# Edits to a helical minibinder against an HscB homolog

The target is a homolog of the co-chaperone HscB from Myxococcota. Its site is a largely helical surface that combines nonpolar side chains, a loop histidine and several charged residues.

Target sequence: MDPFETLALPRRFGLDLKLAEARHLELSKTLHPDRYVGAPPNERRLALSRAVEVNEAWRALRDPIKRAEAILRLSGLEAEVGETREPKPSGAFLMEVMEAREALEEAKASRDAARVEGVVREARAQLGDAERALARAIDPVLDQGGGAAELRAAIPLLGRLRYAARLLEEARNAEDDLM

Starting binder sequence: GFAALYARLRELVKNKPASEFEKGSGELEAVVKKMLETANEDELKHILAALNSLSVDLAEPAKKDPDKAKRKKFIDELTDAALDRLEEVRARNA

Predicted complex (target, then binder):
């Protein structure tokens, strides 16, 4: 339910992913089926369910989009989070995305691997910028005990992250297709 | 069933040389994903626990050996597929 609580991590967007991965491994070791051989059936069943929760939590936190969604939902913004519920990005940002997609389509059509690699690099940079912007919008608010009202400003930044991630995925797929 | 499939997974990722892993992993991936299509929630939990045990067993070897790191990645990708399927099954049952 709460992936930060499940992995004993602070509720922050700017998460130490190495620490999160280490916490995931430590918990997974303690829930290894070999440790429950001979245990009562209900105890084995609880350990099984707990292991699933630990894996779900890790998946939720290792992905920056899911991580931001989790924070916003836990902060009382569940009704406002989700692609169909969120406001559309600004027109200027949408034009940037459309231009990048056109550049990718041209590079794909010409089978220009170097140009596709360039789009991948730019998409990765945009993704990093979007992640940093989210961290700046979320983490100081959480550190000061702020809530839904202050965190609502992060919702458009999550939208930007979604578009950047989608562009990177498309560019990586194009790169794989040329190999 | 799953017990036989798990034994094949375990053998492939823990005991087989790299060439046999590379040769066999695609077919075994397809078999696992086919099984995920019909698994109920309890079966998915058992599959996830088994995959988790393999991932844990590979964690230390993966730090030292790029081949073992590839095998861990293979198992972790199957784990993600099983989690996707569990999410779908829970949504249907909700």
């Amino acid at each position: 339910m709460d992936p930060f609580e499940t992995l004993a991590l602070p509720r922050r967007f700017g998460l130490d992913l190495k620490l999160a991965e280490a916490r995931h491994l430590e918990l997974s070791k303690t829930l290894h089926p070999d440790r429950y051989v001979g245990a009562p059936p209900n105890e084995r069943r609880l350990a099984l369910s707990r292991a699933v929760e630990v894996n779900e939590a890790w998946r939720a936190l290792r992905d920056p989009i899911k991580r931001a969604e989790a924070i916003l939902r836990l902060s009382g913004l569940e009704a406002e989070v989700g692609e169909t519920r969120e406001p559309k990005p600004s027109g200027a940002f949408l034009m940037e995305v459309m231009e990048a997609r056109e550049a990718l389509e041209e590079a794909k059509a010409s089978r220009d691997a170097a140009r596709v690699e360039g789009v991948v690099r730019e998409a990765r940079a945009q993704l990093g910028d979007a992640e940093r912007a989210l961290a700046r919008a979320i983490d100081p608010v959480l550190d000061q005990g702020g809530g839904a009202a202050e965190l609502r400003a992060a919702i458009p930044l999550l939208g930007r992250l979604r578009y950047a991630a989608r562009l990177l995925e498309e560019a990586r797929n194009a790169e794989d297709d040329l190999m | 069933g799953f017990a036989a499939l798990y034994a094949r997974l375990r053998e492939l990722v823990k005991n087989k040389p790299a060439s046999e892993f590379e040769k066999g992993s695609g077919e075994l991936e397809a078999v696992v994903k086919k099984m995920l299509e019909t698994a109920n929630e309890d079966e998915l939990k058992h599959i996830l626990a088994a995959l988790n045990s393999l991932s844990v067993d590979l964690a230390e070897p993966a730090k030292k050996d790029p081949d073992k790191a590839k095998r861990k990645k293979f198992i972790d990708e199957l784990t993600d597929a099983a989690l996707d399927r569990l999410e779908e099954v829970r949504a249907r049952n909700a």

Every structure and binding outcome here is computed, and none comes from a measurement.

In the starting design, helix 3 of the 94-residue binder lies against the target's Leu25, Ser28, Lys29, His32, Pro33, Leu48 and Val52. Helix 4 meets the target's Asn55, Glu56, Arg59 and Arg62, mostly through salt bridges. Each variant is built on, and compared with, the best design so far.

## Polar contacts of helices 3 and 4

The H46F+N52Y+E87D+R90Q variant is predicted to bind far less tightly than the starting design. No reliable pose emerges, so only the old contacts are known. The binder's His46 touched target Leu48, its Asn52 hydrogen-bonded to Ser28, and its Glu87 and Arg90 formed salt bridges with Arg59 and Glu56. Bulky rings and shortened or neutralized partners could disturb these contacts, but no single edit can be blamed.

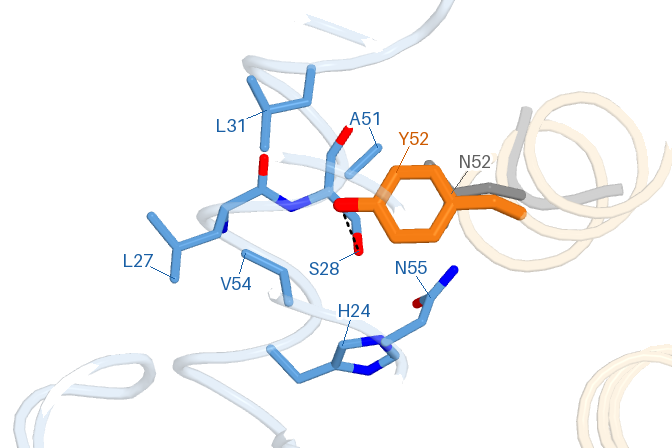
N52Y near target Ser28, Leu31 and Asn55, with the old side chain in gray, the new one in orange and target residues in blue. Each close-up shows one of several predicted models, with close polar atoms joined by dashes; only those that persist from model to model count as bonds in the text.

With A49L+N52E+A59S+D80T, the modelled complex weakens greatly and again has no dependable pose. The edits enlarge binder Ala49 near target Pro33 and Leu48, add charge at the Ser28 contact, and make the Leu25 contact polar. Threonine also cannot reproduce the salt bridge from binder Asp80 to target Arg62. The starting design is kept.

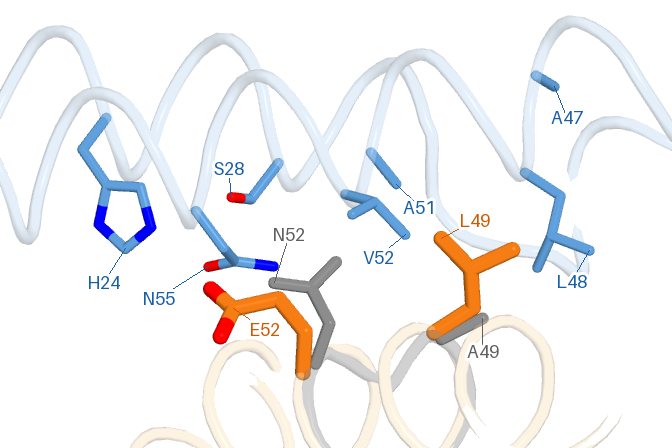
N52E and A49L, laid onto the earlier design's pose, near target Ser28, Leu48 and Val52.

## Position 83 and the face of helix 3

L83M improves the binder's predicted binding. In helix 4, Leu83 rested against target Asn55 and Arg59, and Met83 reaches Glu56 as well. The longer, flexible side chain probably fits better along the aliphatic parts of these residues. Binder Asp57 gains a hydrogen bond to target His32 and Asp80 a salt bridge to Arg59, while binder Leu48 draws away from Val52. L83M is carried forward.

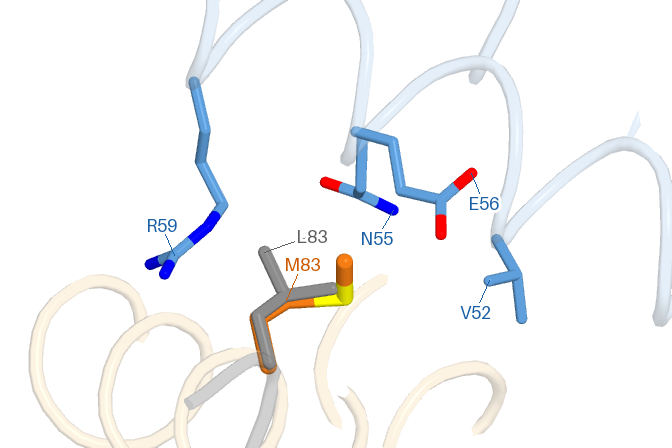
L83M beside target Val52, Asn55, Glu56 and Arg59.

The K45M+A49G+D57P+M83W variant is expected to bind much less tightly than the L83M design. It cannot be placed with confidence. Binder Lys45 had touched target Leu48 and Val52, and Asp57 had bonded to His32. Glycine and proline may destabilize helix 3, and tryptophan may be too large for position 83, but these effects are not separated.

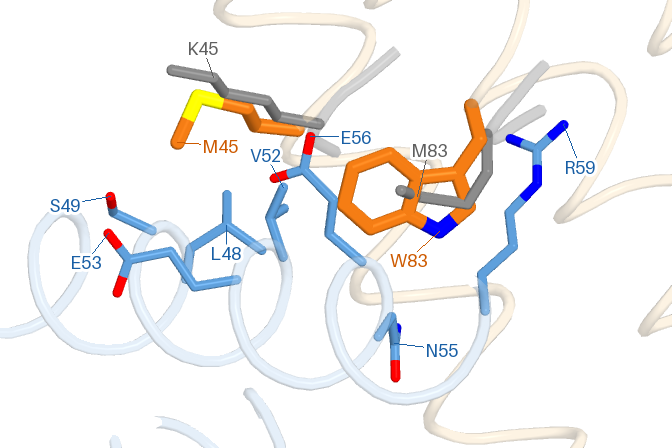
M83W and K45M near target Leu48, Val52, Glu56 and Arg59.

Under N52L+S53Q+V56G+M83F, the computed complex weakens sharply. The pose shifts: binder Leu52 trades the bond to target Ser28 for contact with Ala51 and Val52, and Gln53 touches Pro33 but not His32. Binder Gly56 makes a backbone hydrogen bond to His32 in place of valine's contacts with Ser28, Lys29 and His32, and Asp57 loses its His32 bond and approaches the like-charged Asp34. Phe83 extends its contacts to target Val52, yet the set is not retained.

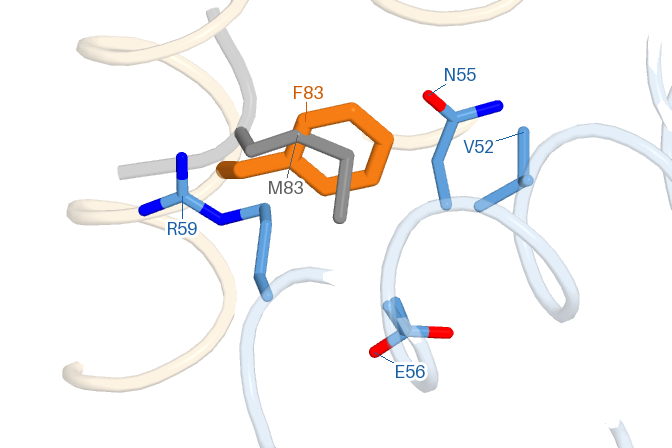
M83F against target Val52, Asn55, Glu56 and Arg59.

S53Q alone makes the binder bind worse in the prediction. Like the serine, binder Gln53 touches target His32 and Pro33, but binder Val56 loses contact with Lys29. The longer side chain may hold helix 3 slightly off the surface. Ser53 stays.

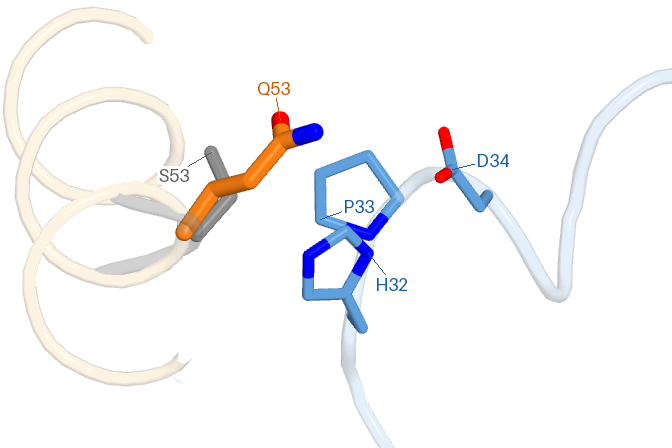
S53Q next to target His32, Pro33 and Asp34.

## Around the target's Leu48, Val52 and Glu56

The R90T variant is predicted to bind about as tightly as the best design so far. The salt bridge from binder Arg90 to target Glu56 disappears, and threonine makes no lasting contact, while binder Leu48 returns to Val52. The bridge therefore seems dispensable, perhaps because solvent competes for both charges. The edit is not adopted.

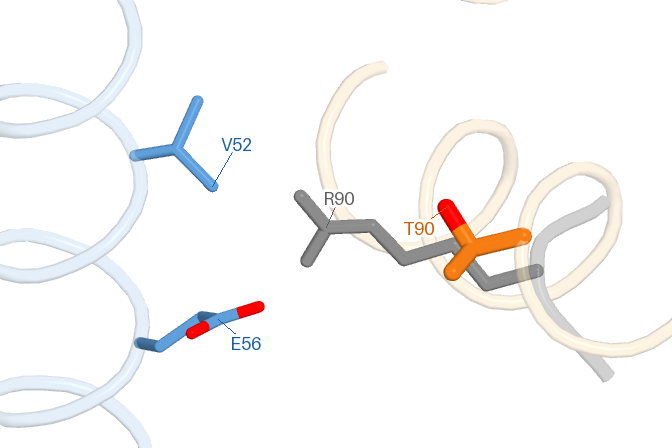
R90T near target Val52 and Glu56.

With L48I+D80E+L86A+R90S, predicted binding weakens severely. The complex has no trustworthy pose. Binder Leu48 and Leu86 had only grazed target Val52, whereas Asp80 had held Arg59 and Arg62. Glutamate keeps that charge but extends it, which might upset the geometry. The previous variant suggests that losing the Arg90 bridge is not the main cause.

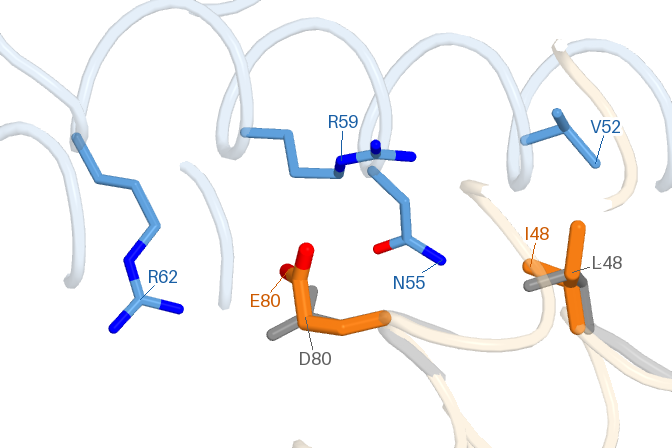
D80E and L48I near target Val52, Asn55, Arg59 and Arg62.

R10K+K45I+H46Q+I47V lowers the binder's expected affinity. Binder positions 10 and 47 make no steady target contact before or after. Ile45 keeps the lysine's contacts with target Leu48 and Val52, but Gln46 leaves Leu48 and Met83 leaves Asn55. New contacts from binder Leu48 to target Val52 and binder Ala49 to target Leu48 apparently do not compensate, and the L83M design remains the reference.

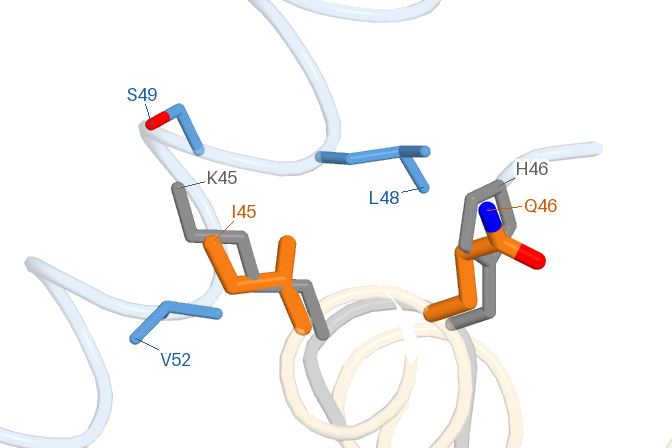
K45I and H46Q beside target Leu48, Ser49 and Val52.

## The His32 loop and its surroundings

The S53G variant is modelled as binding more tightly than the best design so far. Where binder Ser53 touched target His32 and Pro33, Gly53 forms a backbone hydrogen bond to His32. Binder Asn52 switches its hydrogen bond from Ser28 to Asn55, and binder Leu48 regains Val52. Glycine usually costs helix stability, but here it probably permits a closer approach, consistent with the penalty for glutamine. S53G joins L83M.

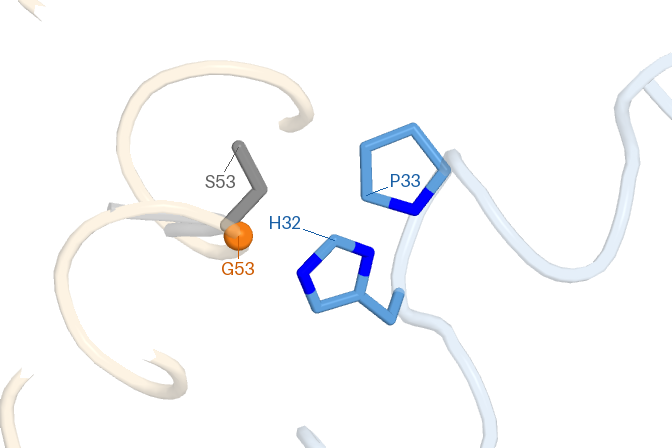
S53G at target His32 and Pro33.

After N52I, the computed complex stays about as strong as before. Binder Ile52 lies against target Asn55 instead of hydrogen-bonding to it. Binder Ala49 gains contact with target Leu48, while Met83 loses Asn55 and Leu86 loses Val52. These changes may cancel, and Asn52 is kept.

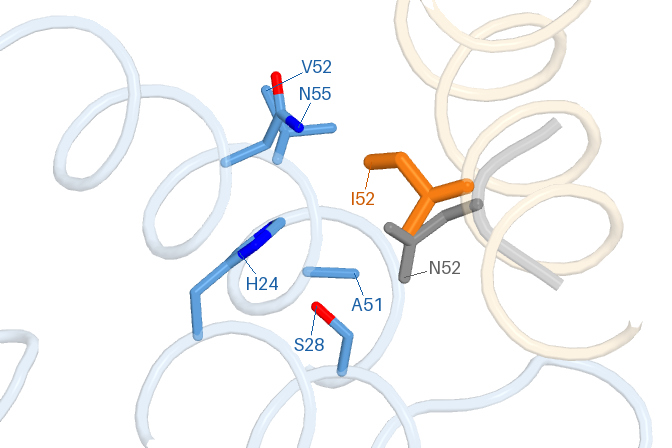
N52I among target Ser28, Ala51, Val52 and Asn55.

A49L+N52L+G53I+M83L makes predicted binding far worse. Binder Leu49 reaches target Leu48, and Leu52 touches Ser28, Leu31 and Ala51 instead of bonding to Asn55. Ile53 meets His32 and Pro33 without the backbone bond, and Leu83 gives up Glu56. Binder Val56 gains Leu25 but loses His32, and Asp80 loses its salt bridge to Arg59. The set removes both earlier improvements, which plausibly explains much of the decline, and it is dropped.

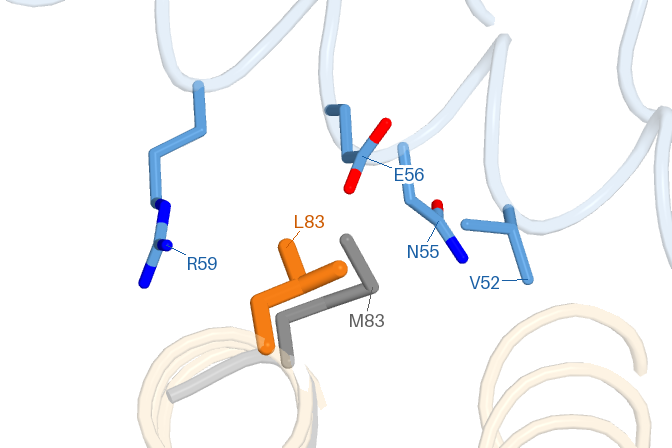
M83L beside target Val52, Asn55, Glu56 and Arg59.

## Helix 4 and the early turns of helix 3

The A69R variant is expected to bind about as tightly as the best design so far. Neither alanine nor arginine at this helix 4 position contacts the target steadily, although binder Leu48 slips off Val52. Ala69 is retained.

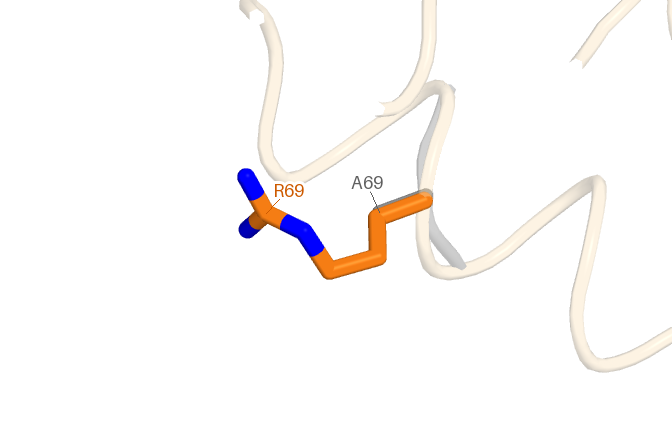
A69R, with no target residue close enough to be drawn.

With H46E+L48I+N52T+A94S, the modelled complex strengthens. Binder Glu46 keeps the histidine's contact with target Leu48 and adds a salt bridge to Arg44. Ile48 still touches target Val52, Thr52 preserves the hydrogen bond to Asn55, and the terminal Ser94 stays clear of the target. Binder Lys45 gains a hydrogen bond to Ser49, and Met83 reaches Val52. The new charge pair may help, but no edit is isolated, and all four are carried forward.

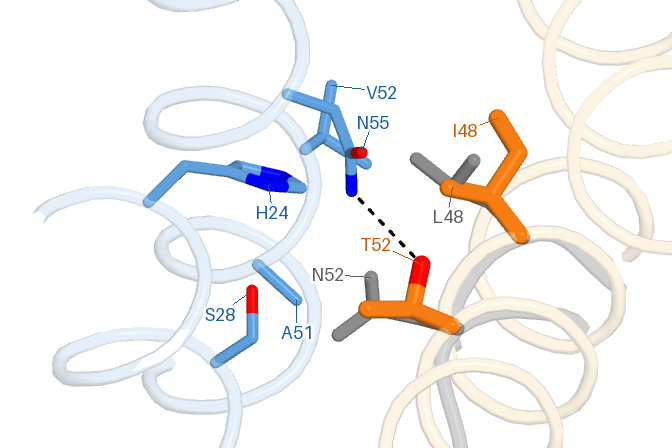
L48I and N52T near target Ala51, Val52 and Asn55.

I48M leaves the binder's predicted binding essentially unchanged. Binder Met48 extends the contact with target Val52 to Ala51 and Asn55, but the Lys45 hydrogen bond, the Glu46 salt bridge and the Met83 contact with Val52 are lost. Broader packing may offset these losses. Ile48 stays.

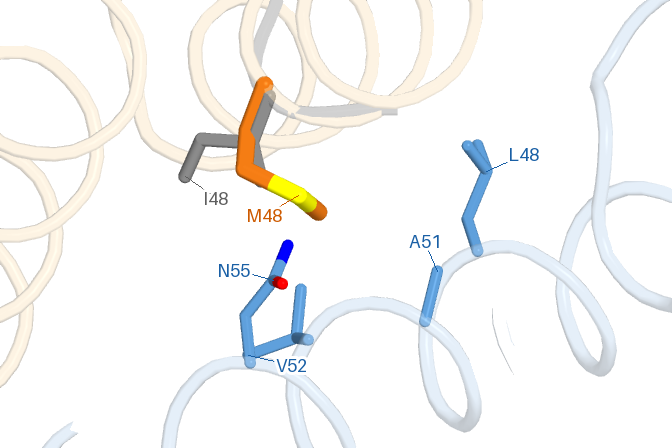
I48M against target Leu48, Ala51, Val52 and Asn55.

## The complete interface

The best design overall carries H46E+L48I+N52T+S53G+L83M+A94S. It is predicted to bind far better than the starting design, and its interface is modelled with confidence.

Final binder sequence: GFAALYARLRELVKNKPASEFEKGSGELEAVVKKMLETANEDELKEIIAALTGLSVDLAEPAKKDPDKAKRKKFIDELTDAAMDRLEEVRARNS

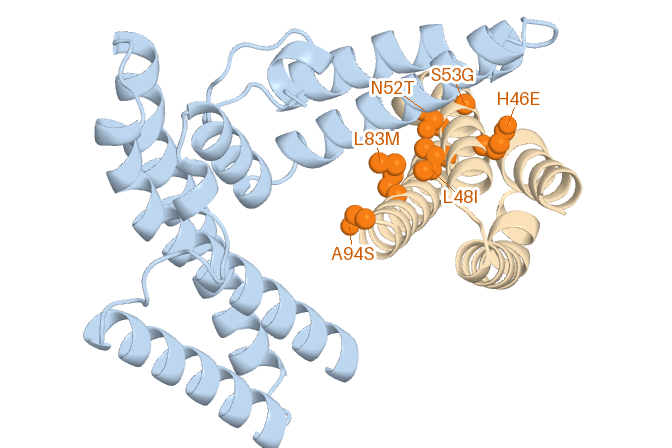
The final complex, with the target in pale blue, the binder in pale orange and side chains that differ from the start as orange spheres.

The predictions favor glycine at binder position 53, with Val56 and Asp57 also engaging target His32. They favor flexible methionine at position 83, lying across target Val52, Asn55, Glu56 and Arg59. The binder's Asp80, Asp84 and Glu87 complement target Arg59, with Asp80 also holding Arg62, although none was tested alone. The best design also pairs binder Glu46 with target Arg44 and Thr52 with Asn55, and keeps a nonpolar side chain at position 48 against Val52.

Binder positions 48, 52, 69 and 90 each tolerate the single edit tried there. The clearest thing to avoid is a larger side chain at position 53. Aromatics at position 83, replacements of Asp80, and the helix-destabilizing edits at 49, 56 and 57 also warrant caution, though they appear only in combined variants predicted to bind far worse.